Mutating an antibody Fv against a DUF7718 domain-containing protein

The target is a DUF7718 domain-containing protein from Nitrospirota, possibly a single domain of it: MDKEYFLELEEGTIAYIYFKTENGDVVEFVVKLLLMLEGKWHEIMRYDSGHDCPHKDILNINGDVIRKIWYDFLDNGQALTMAITDMKENFEFYKERYQKWLKGN

The starting Fv, with its heavy chain (HC) and light chain (LC) each numbered sequentially: VH: QVQLQQWGAGLLKPSETLSLTCAVYGGSFSNASWSWIRQPPGKGLEWIGEIMPNGITKYNPSLKSRVTISVDTSKNQFSLKLSSVTAADTAVYYCARVVVRSTGSRKINWGQGTLVTVSS VL: DVVMTQSPLSLPVTPGEPASISCRSSQSLLDIQGNNELDWYLQKPGQSPQLLIYLASNRASGVPDRFSGSGSGTDFTLKISRVEAEDVGVYYCMQSFEWPYTFGQGTKVEIK

All structures and effects described here are model predictions, and none was tested in the laboratory.

Round 1 made HC Val99Gln in the starting design, the first template, and the calculation strongly disfavored it. Val99, in CDR-H3, had rested against Glu8 on a target strand. With glutamine there, no reliable binding pose emerged, leaving no new contacts to examine. A compact, branched side chain may fit this spot better than a longer polar one.

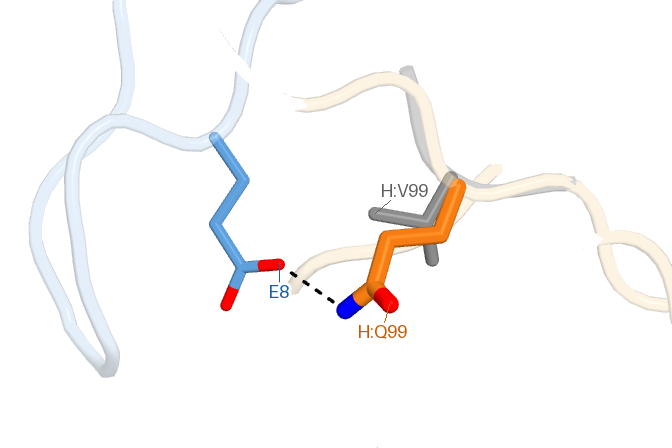
HC Val99Gln beside target Glu8, with the old side chain in gray, the new one in orange and target residues in blue. Throughout, dashed lines are the polar contacts of just the one model drawn; only those that persist from model to model count as bonds in the text.

Round 2 tried HC Pro53Phe, and the predicted effect was strongly negative. The CDR-H2 proline had lain against target Phe6 and Ile14, and the mutant could not be placed on the target with confidence. Although the patch is hydrophobic, phenylalanine may have been too bulky, or the loop may have needed proline's constrained backbone.

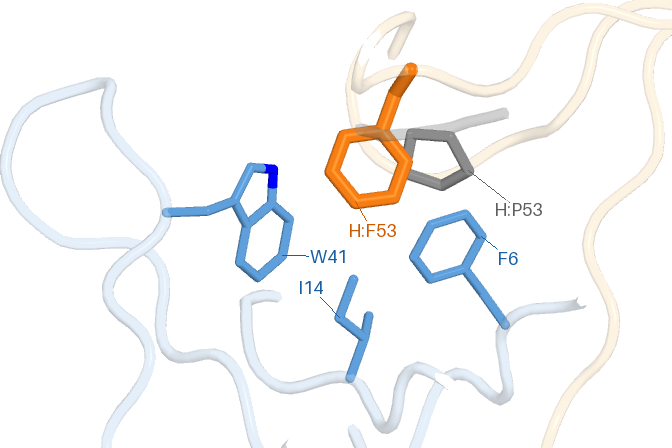
HC Pro53Phe with target Phe6, Ile14 and Trp41.

Round 3 combined HC Asn54Phe + HC Val100Phe, a pair the calculation favored. Asn54 had touched only target Phe6, whereas Phe54 also reached Leu34 and Trp41, a nonpolar surface well suited to an aromatic ring. In CDR-H3, Phe100 kept the backbone hydrogen bond to target Glu8 but gave up valine's contact with Leu7. The wider coverage at position 54 is a plausible explanation, though the two effects were not separated. Both mutations entered the template.

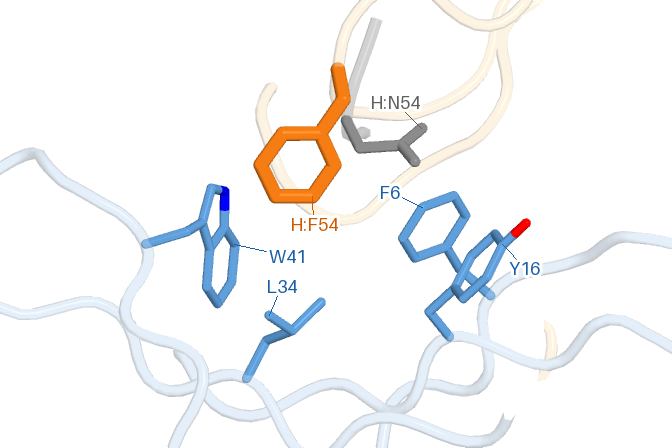
HC Asn54Phe with target Phe6, Tyr16, Leu34 and Trp41.

In round 4, HC Asn31Ser was neutral in the calculation. Asparagine and serine at this CDR-H1 position both formed a hydrogen bond to target Glu8, so either small polar group seemed adequate. The template kept asparagine.

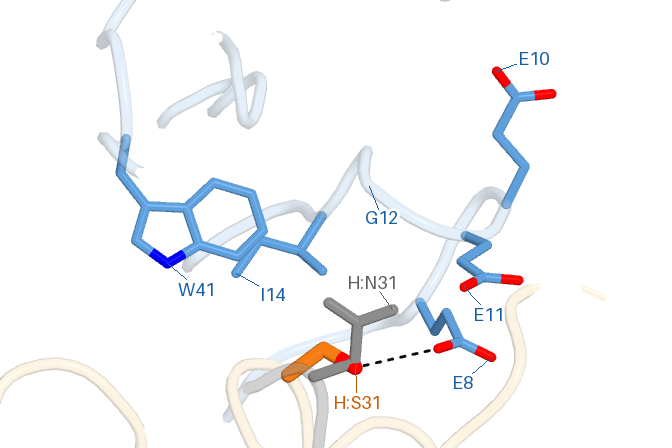
HC Asn31Ser near target Glu8, Glu11, Ile14 and Trp41.

Round 5 introduced HC Asn31Ser + HC Ser102Pro + LC Ala60Asp + LC Phe97Tyr, with a positive predicted effect. Ser31 retained the bond to target Glu8 and also packed against it, while HC Ser28 gained its own hydrogen bond to that glutamate. Pro102 in CDR-H3, having no backbone NH, lost serine's backbone bond to Glu8, but stayed against target Leu9 and Lys88 and made a backbone hydrogen bond to Lys88. LC Tyr97 in CDR-L3 lay on target Met1 as phenylalanine had, and position 60 in CDR-L2 had no stable target contact before or after.

Proline may have helped by stiffening the loop. Asn31Ser had been neutral alone, but the other three mutations were not isolated, so the credit remained shared. All four were carried forward.

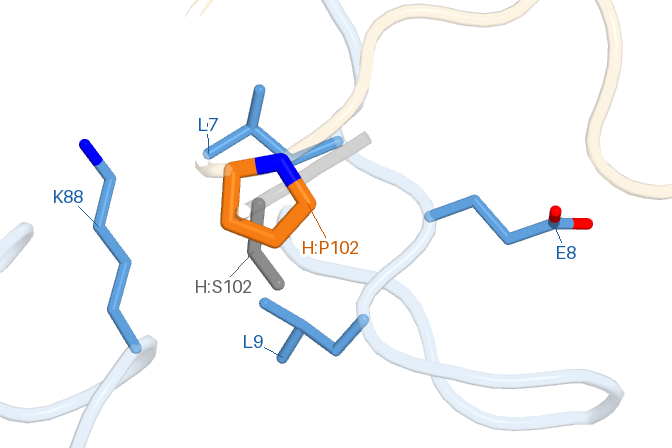
HC Ser102Pro with target Leu7, Glu8, Leu9 and Lys88.

The calculation favored LC Trp99Arg in round 6. The CDR-L3 tryptophan had leaned on target Lys3 and Glu4, and arginine replaced that packing with a hydrogen bond to the Glu4 backbone. A flexible, positively charged donor probably suited this polar stretch, with acidic Asp2 and Glu4 nearby, better than a large ring did. Arg99 joined the template.

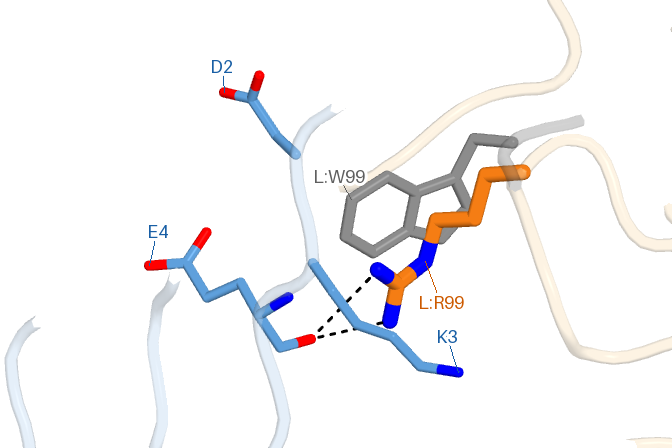
LC Trp99Arg with target Asp2, Lys3 and Glu4.

Round 7 made HC Ser30Gly + HC Arg97Lys + HC Arg106Ile, and the predicted effect was positive. At the base of CDR-H3, Arg97 had made no lasting target contact, but Lys97 formed a salt bridge with Glu8. Ser30 had only grazed target Met36 and Trp41, glycine grazed Trp41 alone, and neither residue at position 106 steadily touched the target.

Nearby, HC Phe54 added target Ile14, and HC Phe100 picked up Tyr5 while losing its backbone bond to Glu8. HC Val99 also lost contact with Glu8. The new charge pair is the most obvious candidate for the gain, but it was not tested alone. The template took all three mutations.

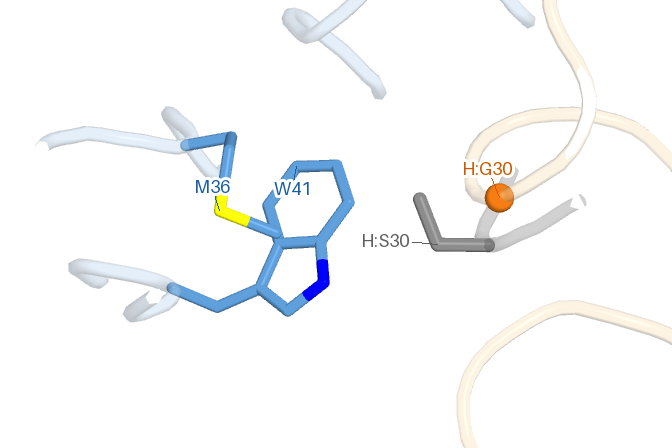
HC Ser30Gly with target Met36 and Trp41.

Round 8, HC Ser28Thr + LC Ile32Met + LC Arg99Lys, was strongly disfavored. Thr28 hydrogen-bonded to target Glu11 where serine had bonded to Glu8. In CDR-L1, Met32 kept target Val26 but traded Phe19 for Gly77 and Leu80. LC Lys99 preserved arginine's bond to the Glu4 backbone. Elsewhere, the salt bridge from HC Lys97 to Glu8 broke, HC Phe54 left Ile14 and HC Phe100 left Phe6. These losses could account for the drop, although no single mutation could be blamed, and the template was unchanged.

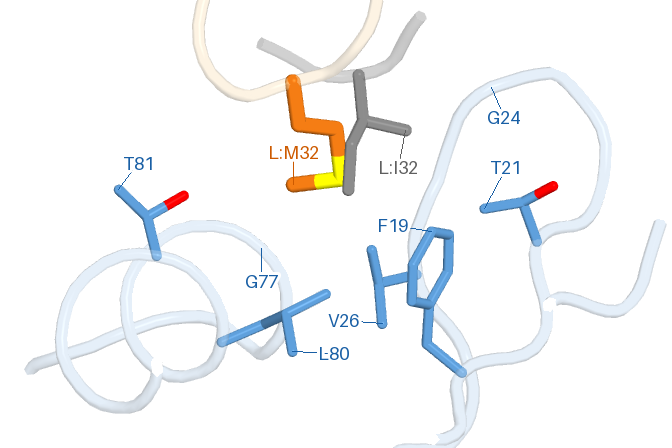
LC Ile32Met with target Phe19, Val26, Gly77 and Leu80.

For HC Ser31Lys, in round 9, the predicted effect was negative. Serine had hydrogen-bonded to target Glu8 and touched Trp41. Lysine kept the Trp41 contact but reached toward Glu11 and Gly12 in a target loop, forming a salt bridge with Glu11. Both its own bond to Glu8 and that of HC Ser28 disappeared. The new salt bridge apparently did not repay the loss of two hydrogen bonds, which fits the earlier acceptance of both asparagine and serine here.

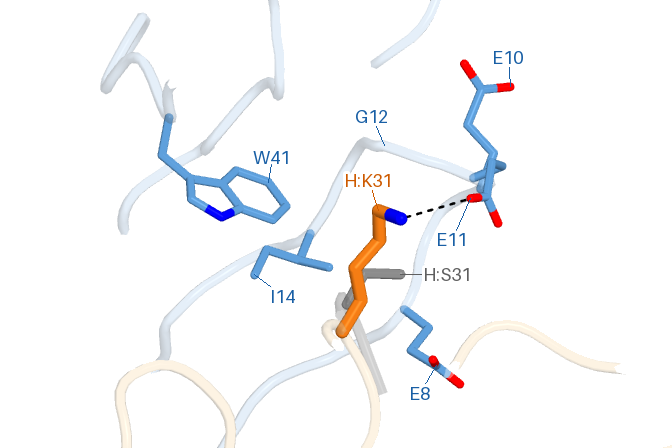
HC Ser31Lys with target Glu8, Glu11, Gly12 and Trp41.

HC Ser28Asn made no appreciable predicted difference in round 10. Like serine, asparagine bonded to target Glu8 and rested against Glu11, something the threonine of round 8 had only half reproduced. Keeping the Glu8 bond may matter more than which residue supplies it. Serine stayed.

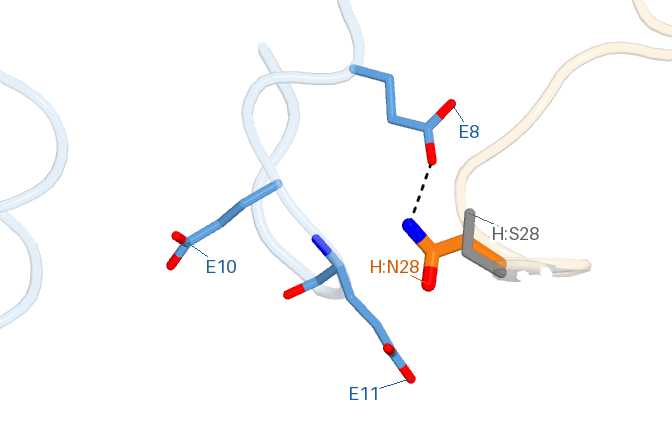
HC Ser28Asn with target Glu8, Glu10 and Glu11.

Round 11 tested HC Phe100Leu, which the calculation strongly disfavored. Phenylalanine had covered target Tyr5 and Phe6. Leucine kept Tyr5, exchanged Phe6 for Leu7 and restored the backbone bond to Glu8. Meanwhile, HC Ser28 lost its bond to Glu8, HC Phe54 lost Ile14, and HC Pro102 lost a backbone bond to Tyr5. Hydrophobicity alone was evidently insufficient, and the flat ring may have helped position the surrounding loops on the strand.

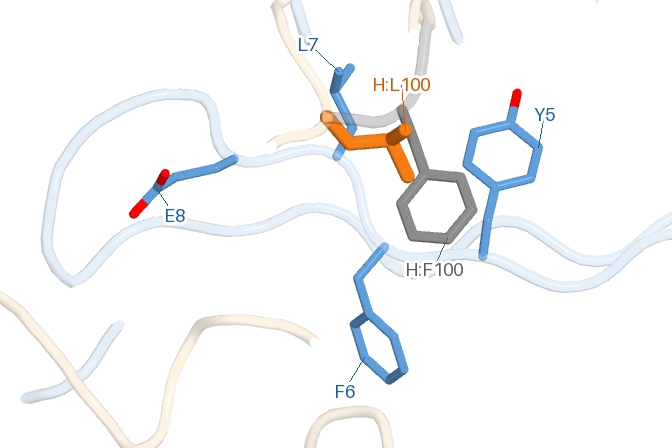
HC Phe100Leu with target Tyr5, Phe6, Leu7 and Glu8.

In round 12, the predicted effect of HC Phe54Tyr was negligible. Tyrosine still covered target Phe6, Leu34 and Trp41, though no longer Ile14. The ring appeared to be the useful feature, with the hydroxyl tolerated, and the template retained phenylalanine.

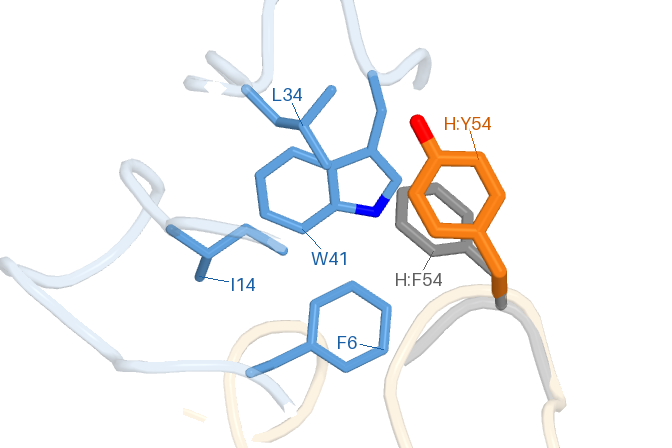
HC Phe54Tyr with target Phe6, Ile14, Leu34 and Trp41.

Round 13 made HC Lys58Arg, which the calculation neither favored nor disfavored. Both residues formed a salt bridge from CDR-H2 to target Glu4, suggesting that either positive group could serve. LC Gln33 lost a hydrogen bond to Thr81 on a target helix without evident cost. Lysine remained.

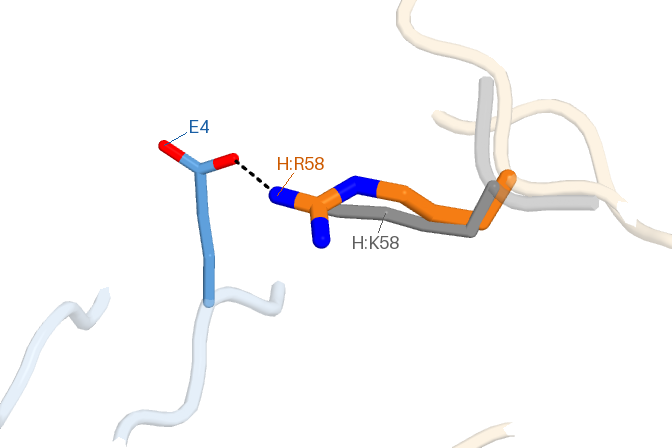
HC Lys58Arg with target Glu4.

Round 14 combined HC Pro53Ala + HC Phe100Ala + HC Gly104Asn + LC Tyr97Ser, and the predicted effect was strongly negative. Ala53 kept target Phe6 but lost Ile14. Ala100 left Tyr5 and Phe6 for Leu7 and a backbone bond to Glu8, resembling the earlier leucine. LC Ser97 gave up tyrosine's packing on Met1 and its backbone bond to Lys3, which it now only brushed. Asn104 gained a hydrogen bond to target Lys88, where glycine had merely grazed Tyr5.

The Fv shifted on the target, and HC Ser28 and HC Lys97 both released Glu8. Shrinking three packing residues together probably removed too much support, though their shares were unresolved. None of the mutations was kept.

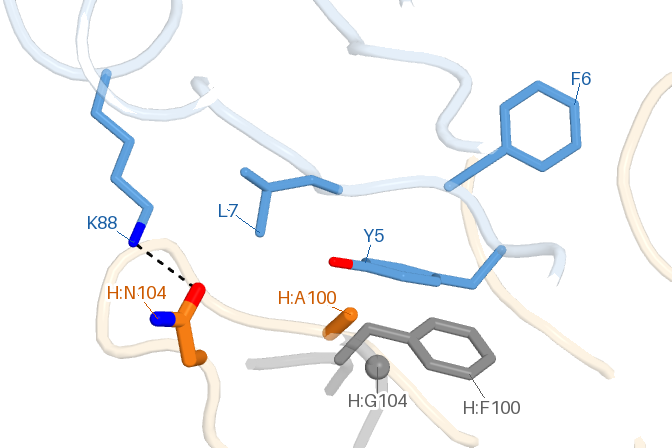
HC Phe100Ala and HC Gly104Asn with target Tyr5, Phe6, Leu7 and Lys88.

The calculation disfavored HC Ile56Tyr + HC Phe100Trp in round 15. In CDR-H2, Tyr56 added target Glu4 and Tyr16 to isoleucine's contact with Phe6, and Trp100 covered Tyr5 and Phe6 as phenylalanine had. HC Gly104 gained a backbone bond to Tyr5, but the bonds from HC Thr103 to Lys3 and from LC Gln33 to Thr81 vanished. The larger rings may have nudged CDR-H3 out of place, although the contacts did not clearly explain the result. The template stood.

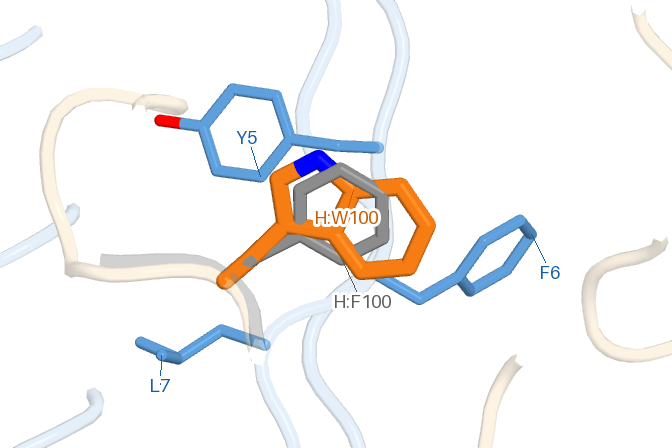
HC Phe100Trp with target Tyr5, Phe6 and Leu7.

Round 16 tried HC Gly30Tyr, with an essentially neutral predicted effect. Glycine had scarcely reached target Trp41, whereas tyrosine packed against Glu11, Gly12, Met36 and Trp41, and HC Phe54 lost Ile14. Covering more of this edge of the site brought no net benefit, so glycine was retained.

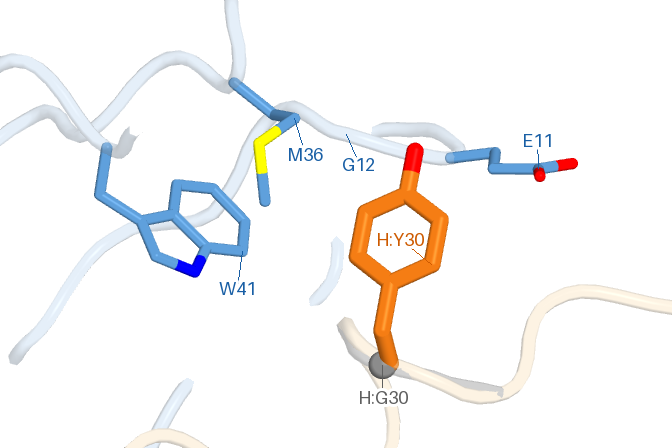
HC Gly30Tyr with target Glu11, Gly12, Met36 and Trp41.

The best design overall was the template from round 7, which the calculation strongly favored over the start and whose interface was modelled with confidence. It carried HC Ser30Gly + Asn31Ser + Asn54Phe + Arg97Lys + Val100Phe + Ser102Pro + Arg106Ile and LC Ala60Asp + Phe97Tyr + Trp99Arg.

Its sequence was: VH: QVQLQQWGAGLLKPSETLSLTCAVYGGSFGSASWSWIRQPPGKGLEWIGEIMPFGITKYNPSLKSRVTISVDTSKNQFSLKLSSVTAADTAVYYCAKVVFRPTGSIKINWGQGTLVTVSS VL: DVVMTQSPLSLPVTPGEPASISCRSSQSLLDIQGNNELDWYLQKPGQSPQLLIYLASNRDSGVPDRFSGSGSGTDFTLKISRVEAEDVGVYYCMQSYERPYTFGQGTKVEIK

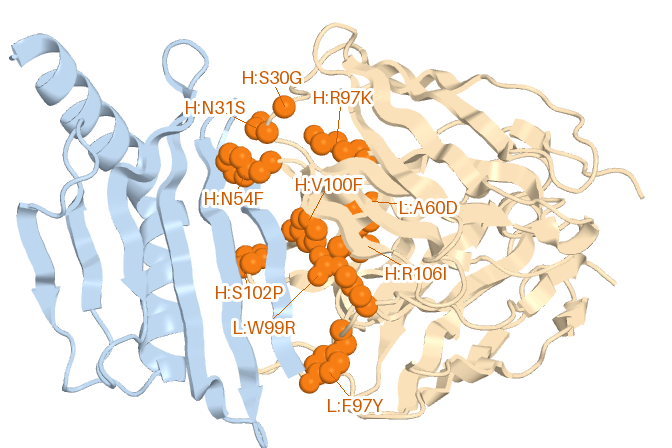
The whole final complex, with the target in pale blue, the binder in pale orange and side chains that differ from the start as orange spheres.

The predictions favor a binder that follows the target strand from Met1 to Glu8 and matches its chemistry. Around target Phe6, they favor proline at HC 53, phenylalanine or tyrosine at HC 54 reaching Leu34 and Trp41, and phenylalanine at HC 100 against Tyr5, with HC Met52 and Ile56 alongside. At target Glu8, they favor serine or asparagine at HC 28 and 31, together with lysine at HC 97. Target Glu4 is served by lysine or arginine at HC 58 and by LC Arg99 at its backbone, and target Lys3 by a salt bridge from LC Glu37. HC Pro102 and Thr103 add backbone bonds to the strand, LC Tyr97 covers Met1, and LC Ile32 lies on Phe19 and Val26.

The predictions argue against phenylalanine at HC 53, glutamine in place of HC Val99, leucine at HC 100, lysine at HC 31, and shrinking several packing residues at once. Additional contacts were no guarantee of better predicted binding, especially when they displaced the polar network around target Glu8.